The target, leucine-rich repeat-containing protein 7 (the sequence may be only one domain of it): MSSKRSLLVRLVPCRCLRGEEETVTSLDYSHCSLEQVPKEIFSFEKTLEELYLDANQIEELPKQLFNCQLLHRLSLPDNDLSVLPPAIANLVNLRGFDVA

The starting antibody Fv, with residues numbered sequentially along each chain: VH: EVQLEESGPELVKPGASVKISCKASGYTFTSYLMNWLRQKPGQGLEWIGWVYGSFPIYNEKFKDKATLTADTSSSIVYMHLSSLTSDDNAVYFCTRGSSHKDGEYWGEGTLLTVSS VL: DILMTQTPLSLPVSLGDQASISCRSSQSLLTGSGYSDLEWYLQKPGQSPTLLIYKASNRLSGVPDRFSGSGSGTDFTLKISRVEAEDLGVYYCFQSYEFPYTFGAGTKLEVK

Computed backbone of the complex, before any changes:
């Protein structure tokens, strides 16, 4: 499993500084007043294993999120979601999921 | 006020199936997970799975035993249990998924008795 | 599956005593966000379980401050600073870190 090396995201608050990390496996955007899933995470679709989006105002999940096939933890409590796209079935490694 | 109303107790014969319901009120149904658990007599708790809207996730142990569905227009979650044996004797609980600020709510439980 | 081991299984106390309940997981529950996916529940006789503590240490609104949770990773503790009669029942730890979600076997808090 590719979690041998977990790289911390370089944070300017609520932003990922792409290009300074060799491998990004975990991203935490909790409490970032987001209305949408940040598009920069899709640059990590081949390596991302954990995504935390707790406590934002996200209303829908983009289909590109479900191309992150290594994703095994997805946290979305305290958002404005009411439906999951059918593409969530693509997350075959999903082992932890929270939504509210 | 959030309420989870489970269907009443069930007495069934071995080999039968049963469908247990959990009617939710007092909140936006599609915004929360609904979990199902069981508790065998004198024992602890086991997680069966959850449903979010109409999308289910199962504990692998129960994948051939339980089927979780929802009627989102009426805010009812269903659990269908098949091929029942005395090993399925338990109280079955529905519970609204965790929300840190909104708390967690449990149904009163549905007693299932499988007897010959 | 993550095994949740509670000790003790039975904890007799006098009212007014401090009580301490341990929970150990077979794998770390520490998330990449720095919290642990560990909850504590109380089930009183004849009732459904009720949530007391989430993310190892956060009391749910309405839970008395005599309840406190601590620990991270694999070792967790629930403490009750002064046991009251309404606190009697079975306490469960629960992990929501990884499917299948699993409970400890329970700790029965009862009067000596």
């Amino acid at each position: 499993m590719s979690s041998k090396r977990s790289l911390l995201v370089r944070l300017v608050p609520c932003r990922c500084l792409r290009g300074e990390e060799e491998t990004v496996t975990s991203l935490d955007y909790s409490h970032c007043s987001l209305e949408q899933v940040p598009k920069e995470i899709f640059s990590f679709e081949k390596t991302l294993e954990e995504l935390y989006l707790d406590a934002n105002q996200i209303e829908e999940l983009p289909k590109q999120l479900f191309n992150c096939q290594l994703l095994h933890r997805l946290s979305l409590p305290d958002n404005d979601l009411s439906v999951l796209p059918p593409a969530i079935a693509n997350l075959v490694n999903l082992r932890g999921f929270d939504v509210a | 006020e959030v309420q989870l109303e489970e269907s009443g107790p069930e007495l069934v014969k071995p080999g039968a199936s049963v469908k247990i319901s959990c009617k939710a009120s007092g909140y936006t149904f599609t915004s929360y997970l609904m979990n199902w658990l069981r508790q065998k007599p004198g024992q602890g708790l086991e997680w069966i799975g959850w449903v979010y809207g109409s999308f289910p996730i199962y504990n692998e142990k129960f994948k051939d035993k339980a089927t979780l569905t929802a009627d989102t227009s009426s805010s009812i979650v269903y659990m269908h249990l098949s091929s029942l044996t005395s090993d399925d004797n338990a109280v079955y609980f529905c519970t609204r998924g965790s929300s840190h600020k909104d708390g967690e709510y449990w149904g009163e439980g549905t007693l299932l008795t499988v007897s010959s | 599956d993550i095994l949740m081991t509670q000790t003790p299984l039975s904890l007799p106390v006098s009212l007014g005593d401090q009580a301490s309940i341990s929970c150990r997981s077979s794998q770390s529950l520490l998330t990449g966000s720095g919290y642990s996916d560990l909850e504590w529940y109380l089930q009183k006789p004849g009732q459904s379980p009720t949530l007391l503590i989430y993310k190892a240490s956060n009391r749910l609104s309405g839970v008395p401050d005599r309840f406190s949770g601590s620990g991270s990773g694999t070792d967790f503790t629930l403490k009750i600073s002064r046991v009251e009669a309404e606190d009697l029942g079975v306490y469960y730890c629960f992990q929501s870190y990884e499917f299948p979600y699993t409970f400890g076997a329970g700790t029965k808090l009862e009067v000596k």

The site spans several strands and loops of the target. Its charged residues include D54, R73, D78 and R95, and its hydrophobic ones include L84, I88, F97 and V99. At the start, the heavy-chain CDR loops cover most of the hydrophobic surface, while the light-chain loops reach target Y52, D54, R73 and R95.

All structures and binding changes here come from computation, and none is an experimental measurement. Each trial is compared with the parent sequence, the best design up to that point.

## Trial 1: light-chain F99L

Light-chain F99L, in CDR-L3, sharply decreases predicted affinity. In the parent sequence, F99 packs against target L94 and R95 and forms a backbone-to-backbone hydrogen bond with R95. With leucine, the complex cannot be modelled reliably, so the new contacts are unknown. Leucine is hydrophobic too, which suggests that the flat ring matters.

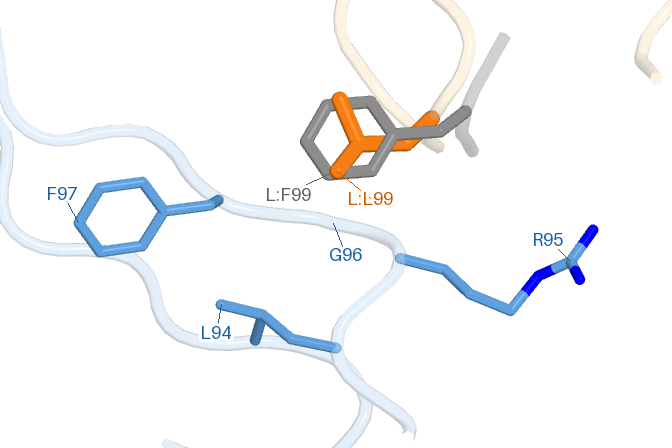
Light-chain F99L beside target L94, R95, G96 and F97, with the old side chain gray, the new one orange and target residues blue. Dashes in these pictures mark polar contacts in a single prediction; a bond that most other predictions lack is treated as absent in the text.

## Trial 2: heavy-chain I57K

Predicted affinity is essentially unchanged by heavy-chain I57K. This CDR-H2 isoleucine has no consistent contact with the target, and lysine only grazes target L94. A position at the rim can apparently take a charge at little cost.

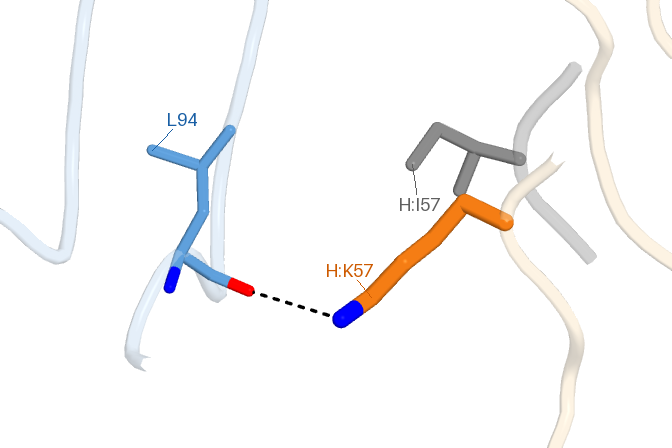
Heavy-chain I57K near target L94.

## Trial 3: light-chain F99Y

With light-chain F99Y, predicted affinity falls steeply. Tyrosine keeps the ring that lies against target L94 and R95 in the parent sequence, yet no dependable binding geometry emerges. Aromatic character alone is therefore not enough, and the added hydroxyl may be too bulky or polar here.

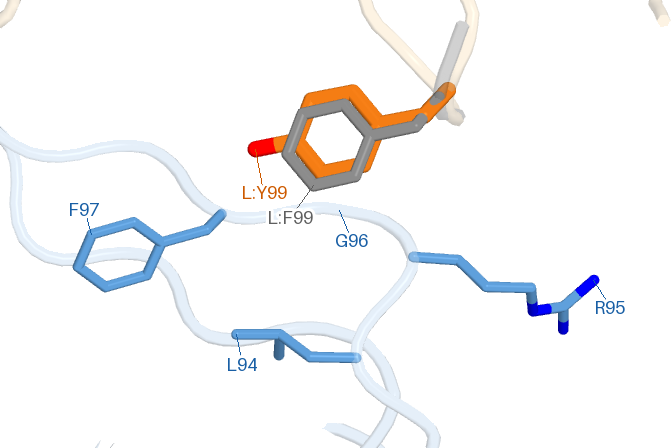
Light-chain F99Y with target L94, R95, G96 and F97.

## Trial 4: light-chain Y97D

The light-chain Y97D variant is predicted to bind far more weakly. Y97, in CDR-L3, packs against target R73 and hydrogen-bonds to it through its own backbone. Aspartate might seem a natural partner for arginine, but the variant's placement on the target becomes uncertain. The tyrosine probably supplies a packing surface that a short acid cannot.

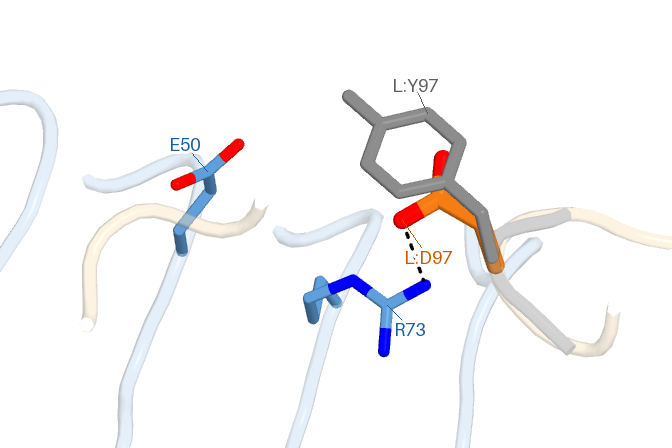
Light-chain Y97D with target E50 and R73.

## Trial 5: light-chain Y35I

Light-chain Y35I leaves predicted affinity about where it was. The CDR-L1 tyrosine rests against target Y52, whereas isoleucine makes no lasting contact. This aromatic pairing seems to contribute little, a reminder that a visible contact need not be an important one.

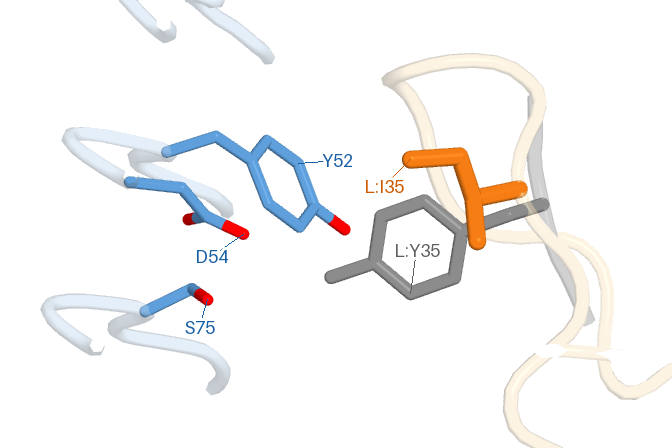
Light-chain Y35I with target Y52, D54 and S75.

## Trial 6: light-chain K55Y

After light-chain K55Y, in CDR-L2, predicted affinity holds roughly steady. The lysine's salt bridge with target D54 gives way to glancing contacts with D54, P77 and D98, and heavy-chain Y32 no longer packs on target A100. The bridge appears dispensable, perhaps because pairing charges barely repays the cost of removing their water.

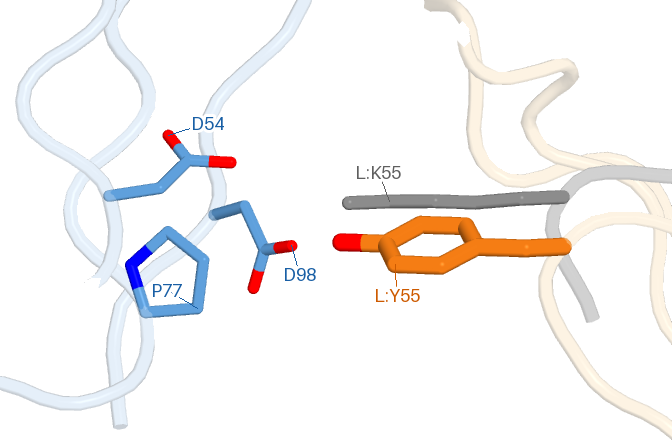
Light-chain K55Y with target D54, P77 and D98.

## Trial 7: light-chain T31Y

Light-chain T31Y brings a large decrease in predicted affinity. The small CDR-L1 threonine packs against target Y52, but the tyrosine variant yields no trustworthy model of the complex. Crowding is a plausible cause, though there are no new contacts to confirm it.

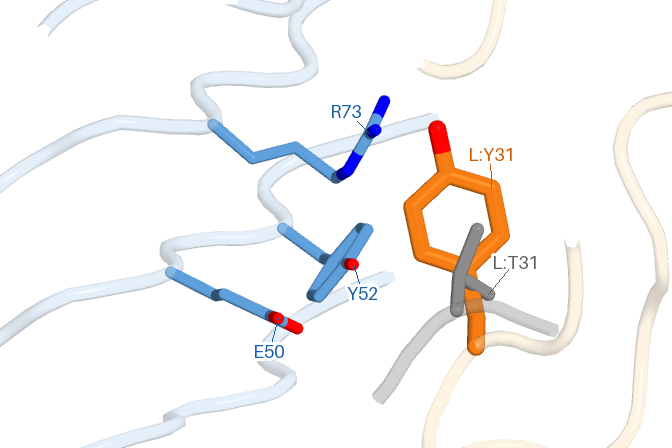
Light-chain T31Y, laid onto the parent sequence's pose, with target E50, Y52 and R73.

## Trial 8: heavy-chain S31V

The heavy-chain S31V variant is predicted to bind about as tightly as the parent sequence. Serine, in CDR-H1, brushes target L81 and A100, while valine packs against target S82. A little hydrophobic bulk beside a polar residue seems to offer no net benefit.

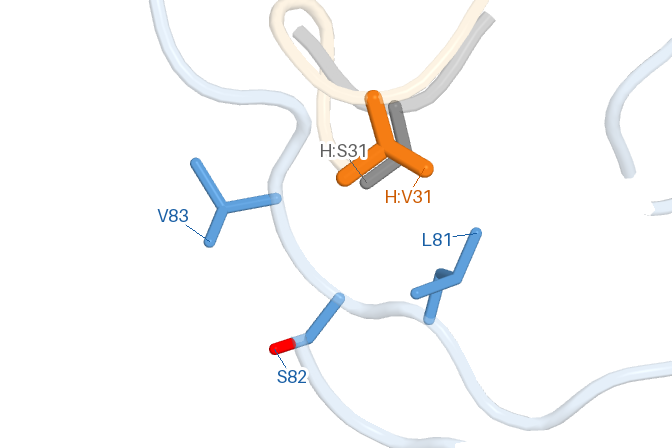
Heavy-chain S31V, with the old binder laid onto the new pose, near target L81, S82 and V83.

## Trial 9: light-chain D37K

Predicted affinity rises sharply with light-chain D37K, in CDR-L1. Aspartate forms a salt bridge with target R73, whereas lysine forms one with target D98. The position is thus within reach of target residues of either charge. The longer lysine may pair with better geometry, and a positive charge may better suit a surface that also carries D54 and D78. This variant becomes the parent sequence.

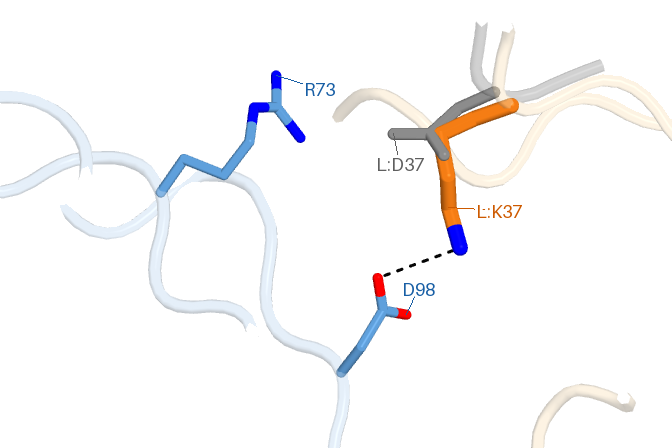
Light-chain D37K with target R73 and D98.

## Trial 10: light-chain G32E

Light-chain G32E makes predicted affinity fall a long way. The backbone of this CDR-L1 glycine hydrogen-bonds to target Y52. Glutamate loses that bond and, although it packs against target S26 and Y52, puts its negative charge near target E50. Repulsion and the lost bond probably outweigh both the new packing and the relief of a like-charge approach between heavy-chain D102 and target D78.

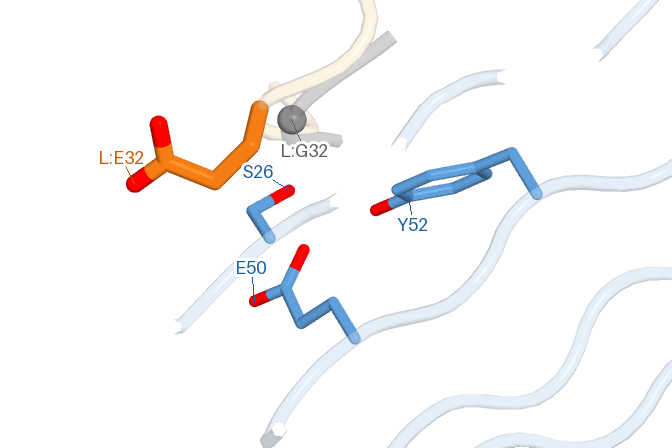
Light-chain G32E with target S26, E50 and Y52.

## Trial 11: heavy-chain K101R

With heavy-chain K101R, in CDR-H3, predicted affinity increases. Lysine packs against target D78, yet arginine has no persistent target contact. Elsewhere, heavy-chain H100 gains a hydrogen bond to target D54, and heavy-chain Y52 gains one to the target L81 backbone and packs on S82. Heavy-chain T30 and S31 lose hydrogen bonds to the backbone of target S82 and L81, and heavy-chain L33 leaves target F97.

The benefit may come indirectly, from a resettling of the loops, but these exchanges do not clearly explain it. K101R is carried forward alongside light-chain D37K.

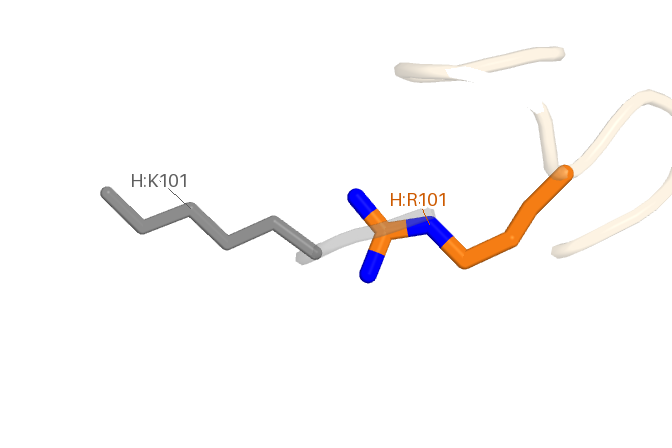
Heavy-chain K101R, with the old binder laid onto the new pose and no target residue near enough to draw.

## Trial 12: heavy-chain S99K

Heavy-chain S99K lowers predicted affinity. The CDR-H3 serine hydrogen-bonds to target D78, and lysine replaces this with packing and a salt bridge to the same residue. Heavy-chain Y52 also loses its packing on target S82. The long side chain may fit this spot poorly, so complementary charge is no guarantee of a gain.

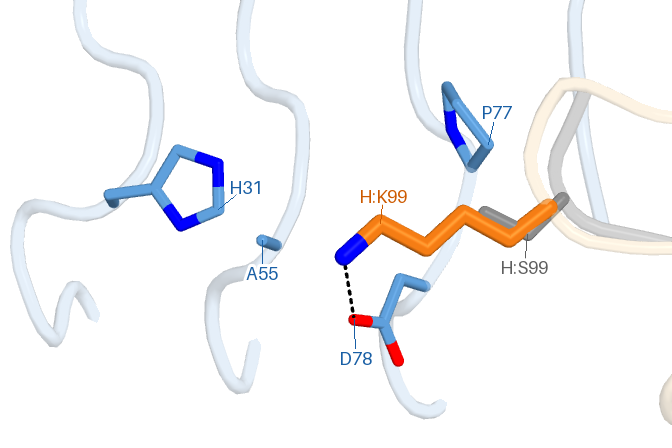
Heavy-chain S99K with target H31, A55, P77 and D78.

## Trial 13: heavy-chain L33P

Predicted affinity barely moves with heavy-chain L33P, in CDR-H1. Leucine by now only skims target V99 and A100, while proline packs against V99. Heavy-chain Y52 again loses its packing on target S82, so that loss alone is unlikely to explain the previous trial.

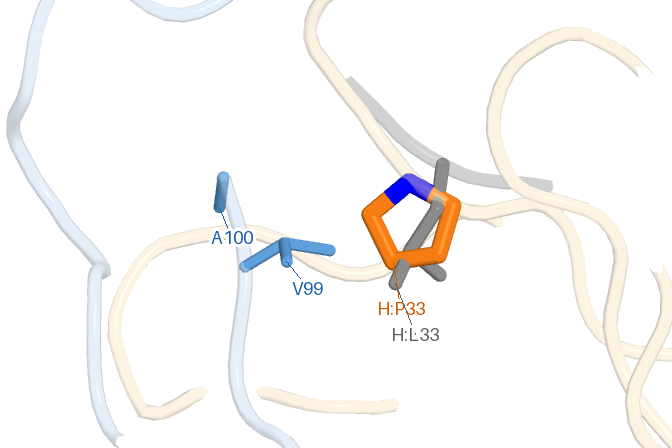
Heavy-chain L33P with target V99 and A100.

## Trial 14: heavy-chain Y52H

The heavy-chain Y52H variant is predicted to bind more weakly. This CDR-H2 tyrosine packs against target S82, L84 and V99 and hydrogen-bonds to the backbone of L81. Histidine keeps the packing partners but loses the bond. Tyrosine's longer reach probably lets it satisfy a backbone group while covering hydrophobic surface.

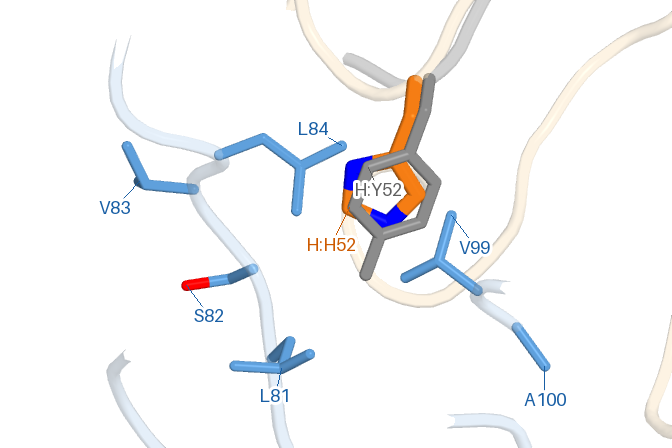
Heavy-chain Y52H with target L81, S82, V83, L84, V99 and A100.

## Trial 15: heavy-chain F55H

Heavy-chain F55H, also in CDR-H2, makes little difference to predicted affinity. Phenylalanine lies against target L84 and I88, and histidine retains only L84. The I88 contact seems optional, and a smaller, more polar ring serves about as well.

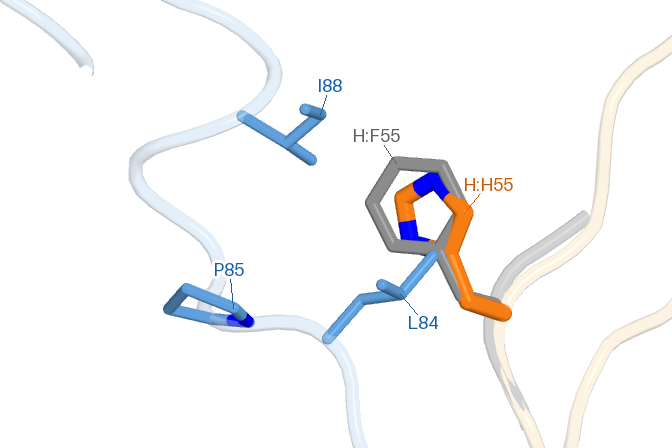
Heavy-chain F55H with target L84, P85 and I88.

## Trial 16: light-chain Y97W

Predicted affinity falls with light-chain Y97W. Tryptophan preserves both the packing on target R73 and the backbone hydrogen bond to it. Farther away, heavy-chain S99 gains a backbone bond with target A100, while heavy-chain H100 and Y52 lose their packing on target P77 and S82, respectively. The larger ring may shift the whole interface a little. Together with Y97D, this suggests that tyrosine's size and shape suit the position.

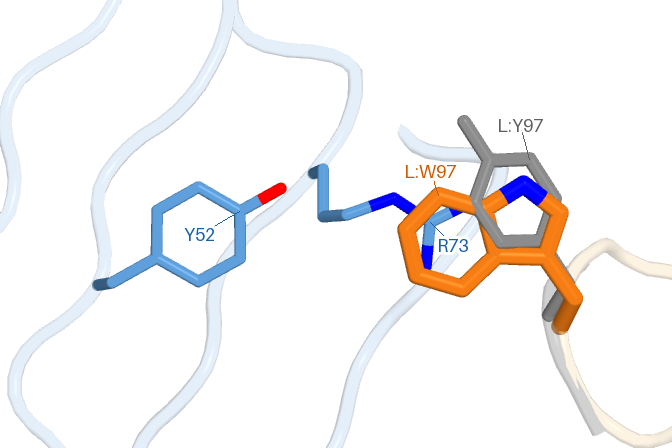
Light-chain Y97W with target Y52 and R73.

## Trial 17: light-chain F99D

Light-chain F99D decreases predicted affinity. In the current parent sequence, F99 packs against target R95 and F97. Aspartate keeps the backbone bond and packing with R95, but forms no salt bridge and loses F97, while heavy-chain Y52 slips off target S82.

All the replacements tried here are consistent with a preference for phenylalanine's nonpolar ring. The loss is milder than with leucine or tyrosine, but those were tested in a different parent sequence, so aspartate need not be the better substitute.

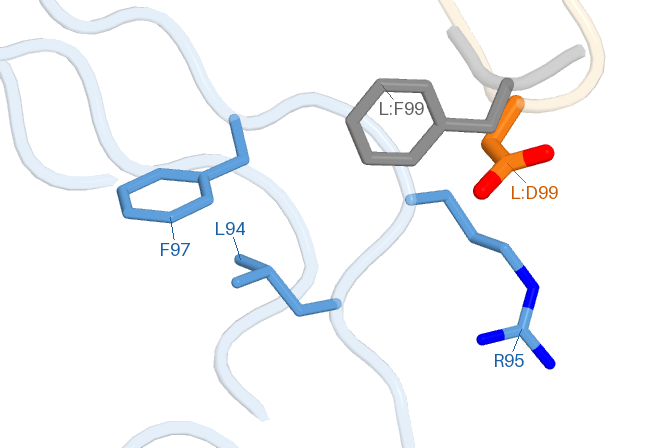
Light-chain F99D with target L94, R95 and F97.

## Trial 18: heavy-chain S31K

The heavy-chain S31K variant is predicted to bind more tightly. Like serine, lysine only grazes target L81 and A100, but it also approaches D80. Heavy-chain Y52 gains packing on target A100, and heavy-chain S99 on target P77 and D98. Hydrogen bonds from heavy-chain S99 to target D78 and from heavy-chain H100 to target D54 disappear, as does light-chain T31's packing on target Y52.

Since valine made no difference here in an earlier parent sequence, loose attraction to D80 is a plausible contributor, although no salt bridge forms. The substitution is kept.

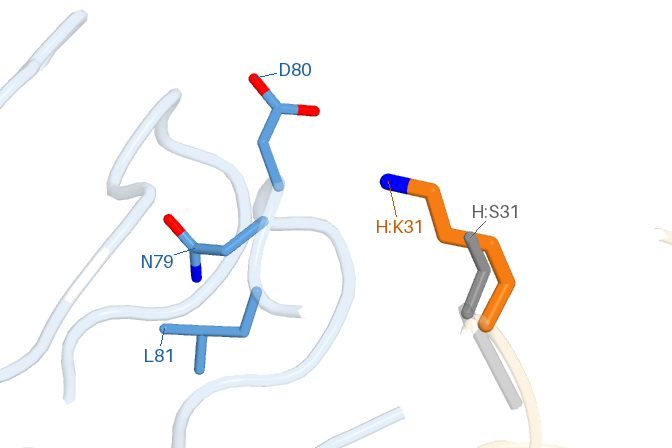
Heavy-chain S31K with target N79, D80 and L81.

## What this target wants from a binder

The best design combines light-chain D37K with heavy-chain K101R and S31K. It is predicted to bind far more tightly than the starting antibody, and its interface is modelled with confidence.

The final sequence: VH: EVQLEESGPELVKPGASVKISCKASGYTFTKYLMNWLRQKPGQGLEWIGWVYGSFPIYNEKFKDKATLTADTSSSIVYMHLSSLTSDDNAVYFCTRGSSHRDGEYWGEGTLLTVSS VL: DILMTQTPLSLPVSLGDQASISCRSSQSLLTGSGYSKLEWYLQKPGQSPTLLIYKASNRLSGVPDRFSGSGSGTDFTLKISRVEAEDLGVYYCFQSYEFPYTFGAGTKLEVK

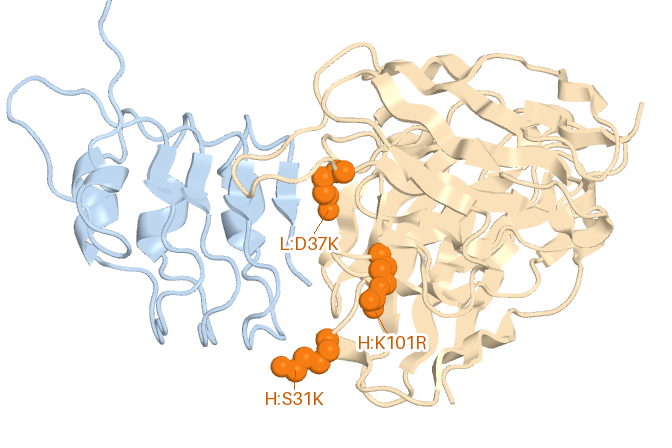
The final complex, with the target pale blue, the binder pale orange and side chains that differ from the start as orange spheres.

The predictions favor specific aromatics at the positions that appear to carry the interface: light-chain F99 against target R95 and F97, light-chain Y97 against target R73, and heavy-chain Y52 over target L84 and V99, hydrogen-bonded to the L81 backbone. Even similar rings do worse at these positions. Near target Y52, the small light-chain residues T31 and G32 are preferred.

Positive charge is favored in particular places. Lysine at light-chain 37, paired with target D98, gives the largest predicted gain. Lysine at heavy-chain 31 and arginine at heavy-chain 101 also help, for less certain reasons. Light-chain 35 and 55 and heavy-chain 33, 55 and 57 tolerate the substitutions tried.

The predictions argue against extra bulk at light-chain 31, an acid near target E50, and trading an aromatic anchor for an aspartate beside a target arginine. They also favor serine over lysine at heavy-chain 99, where even a new salt bridge comes with weaker predicted binding.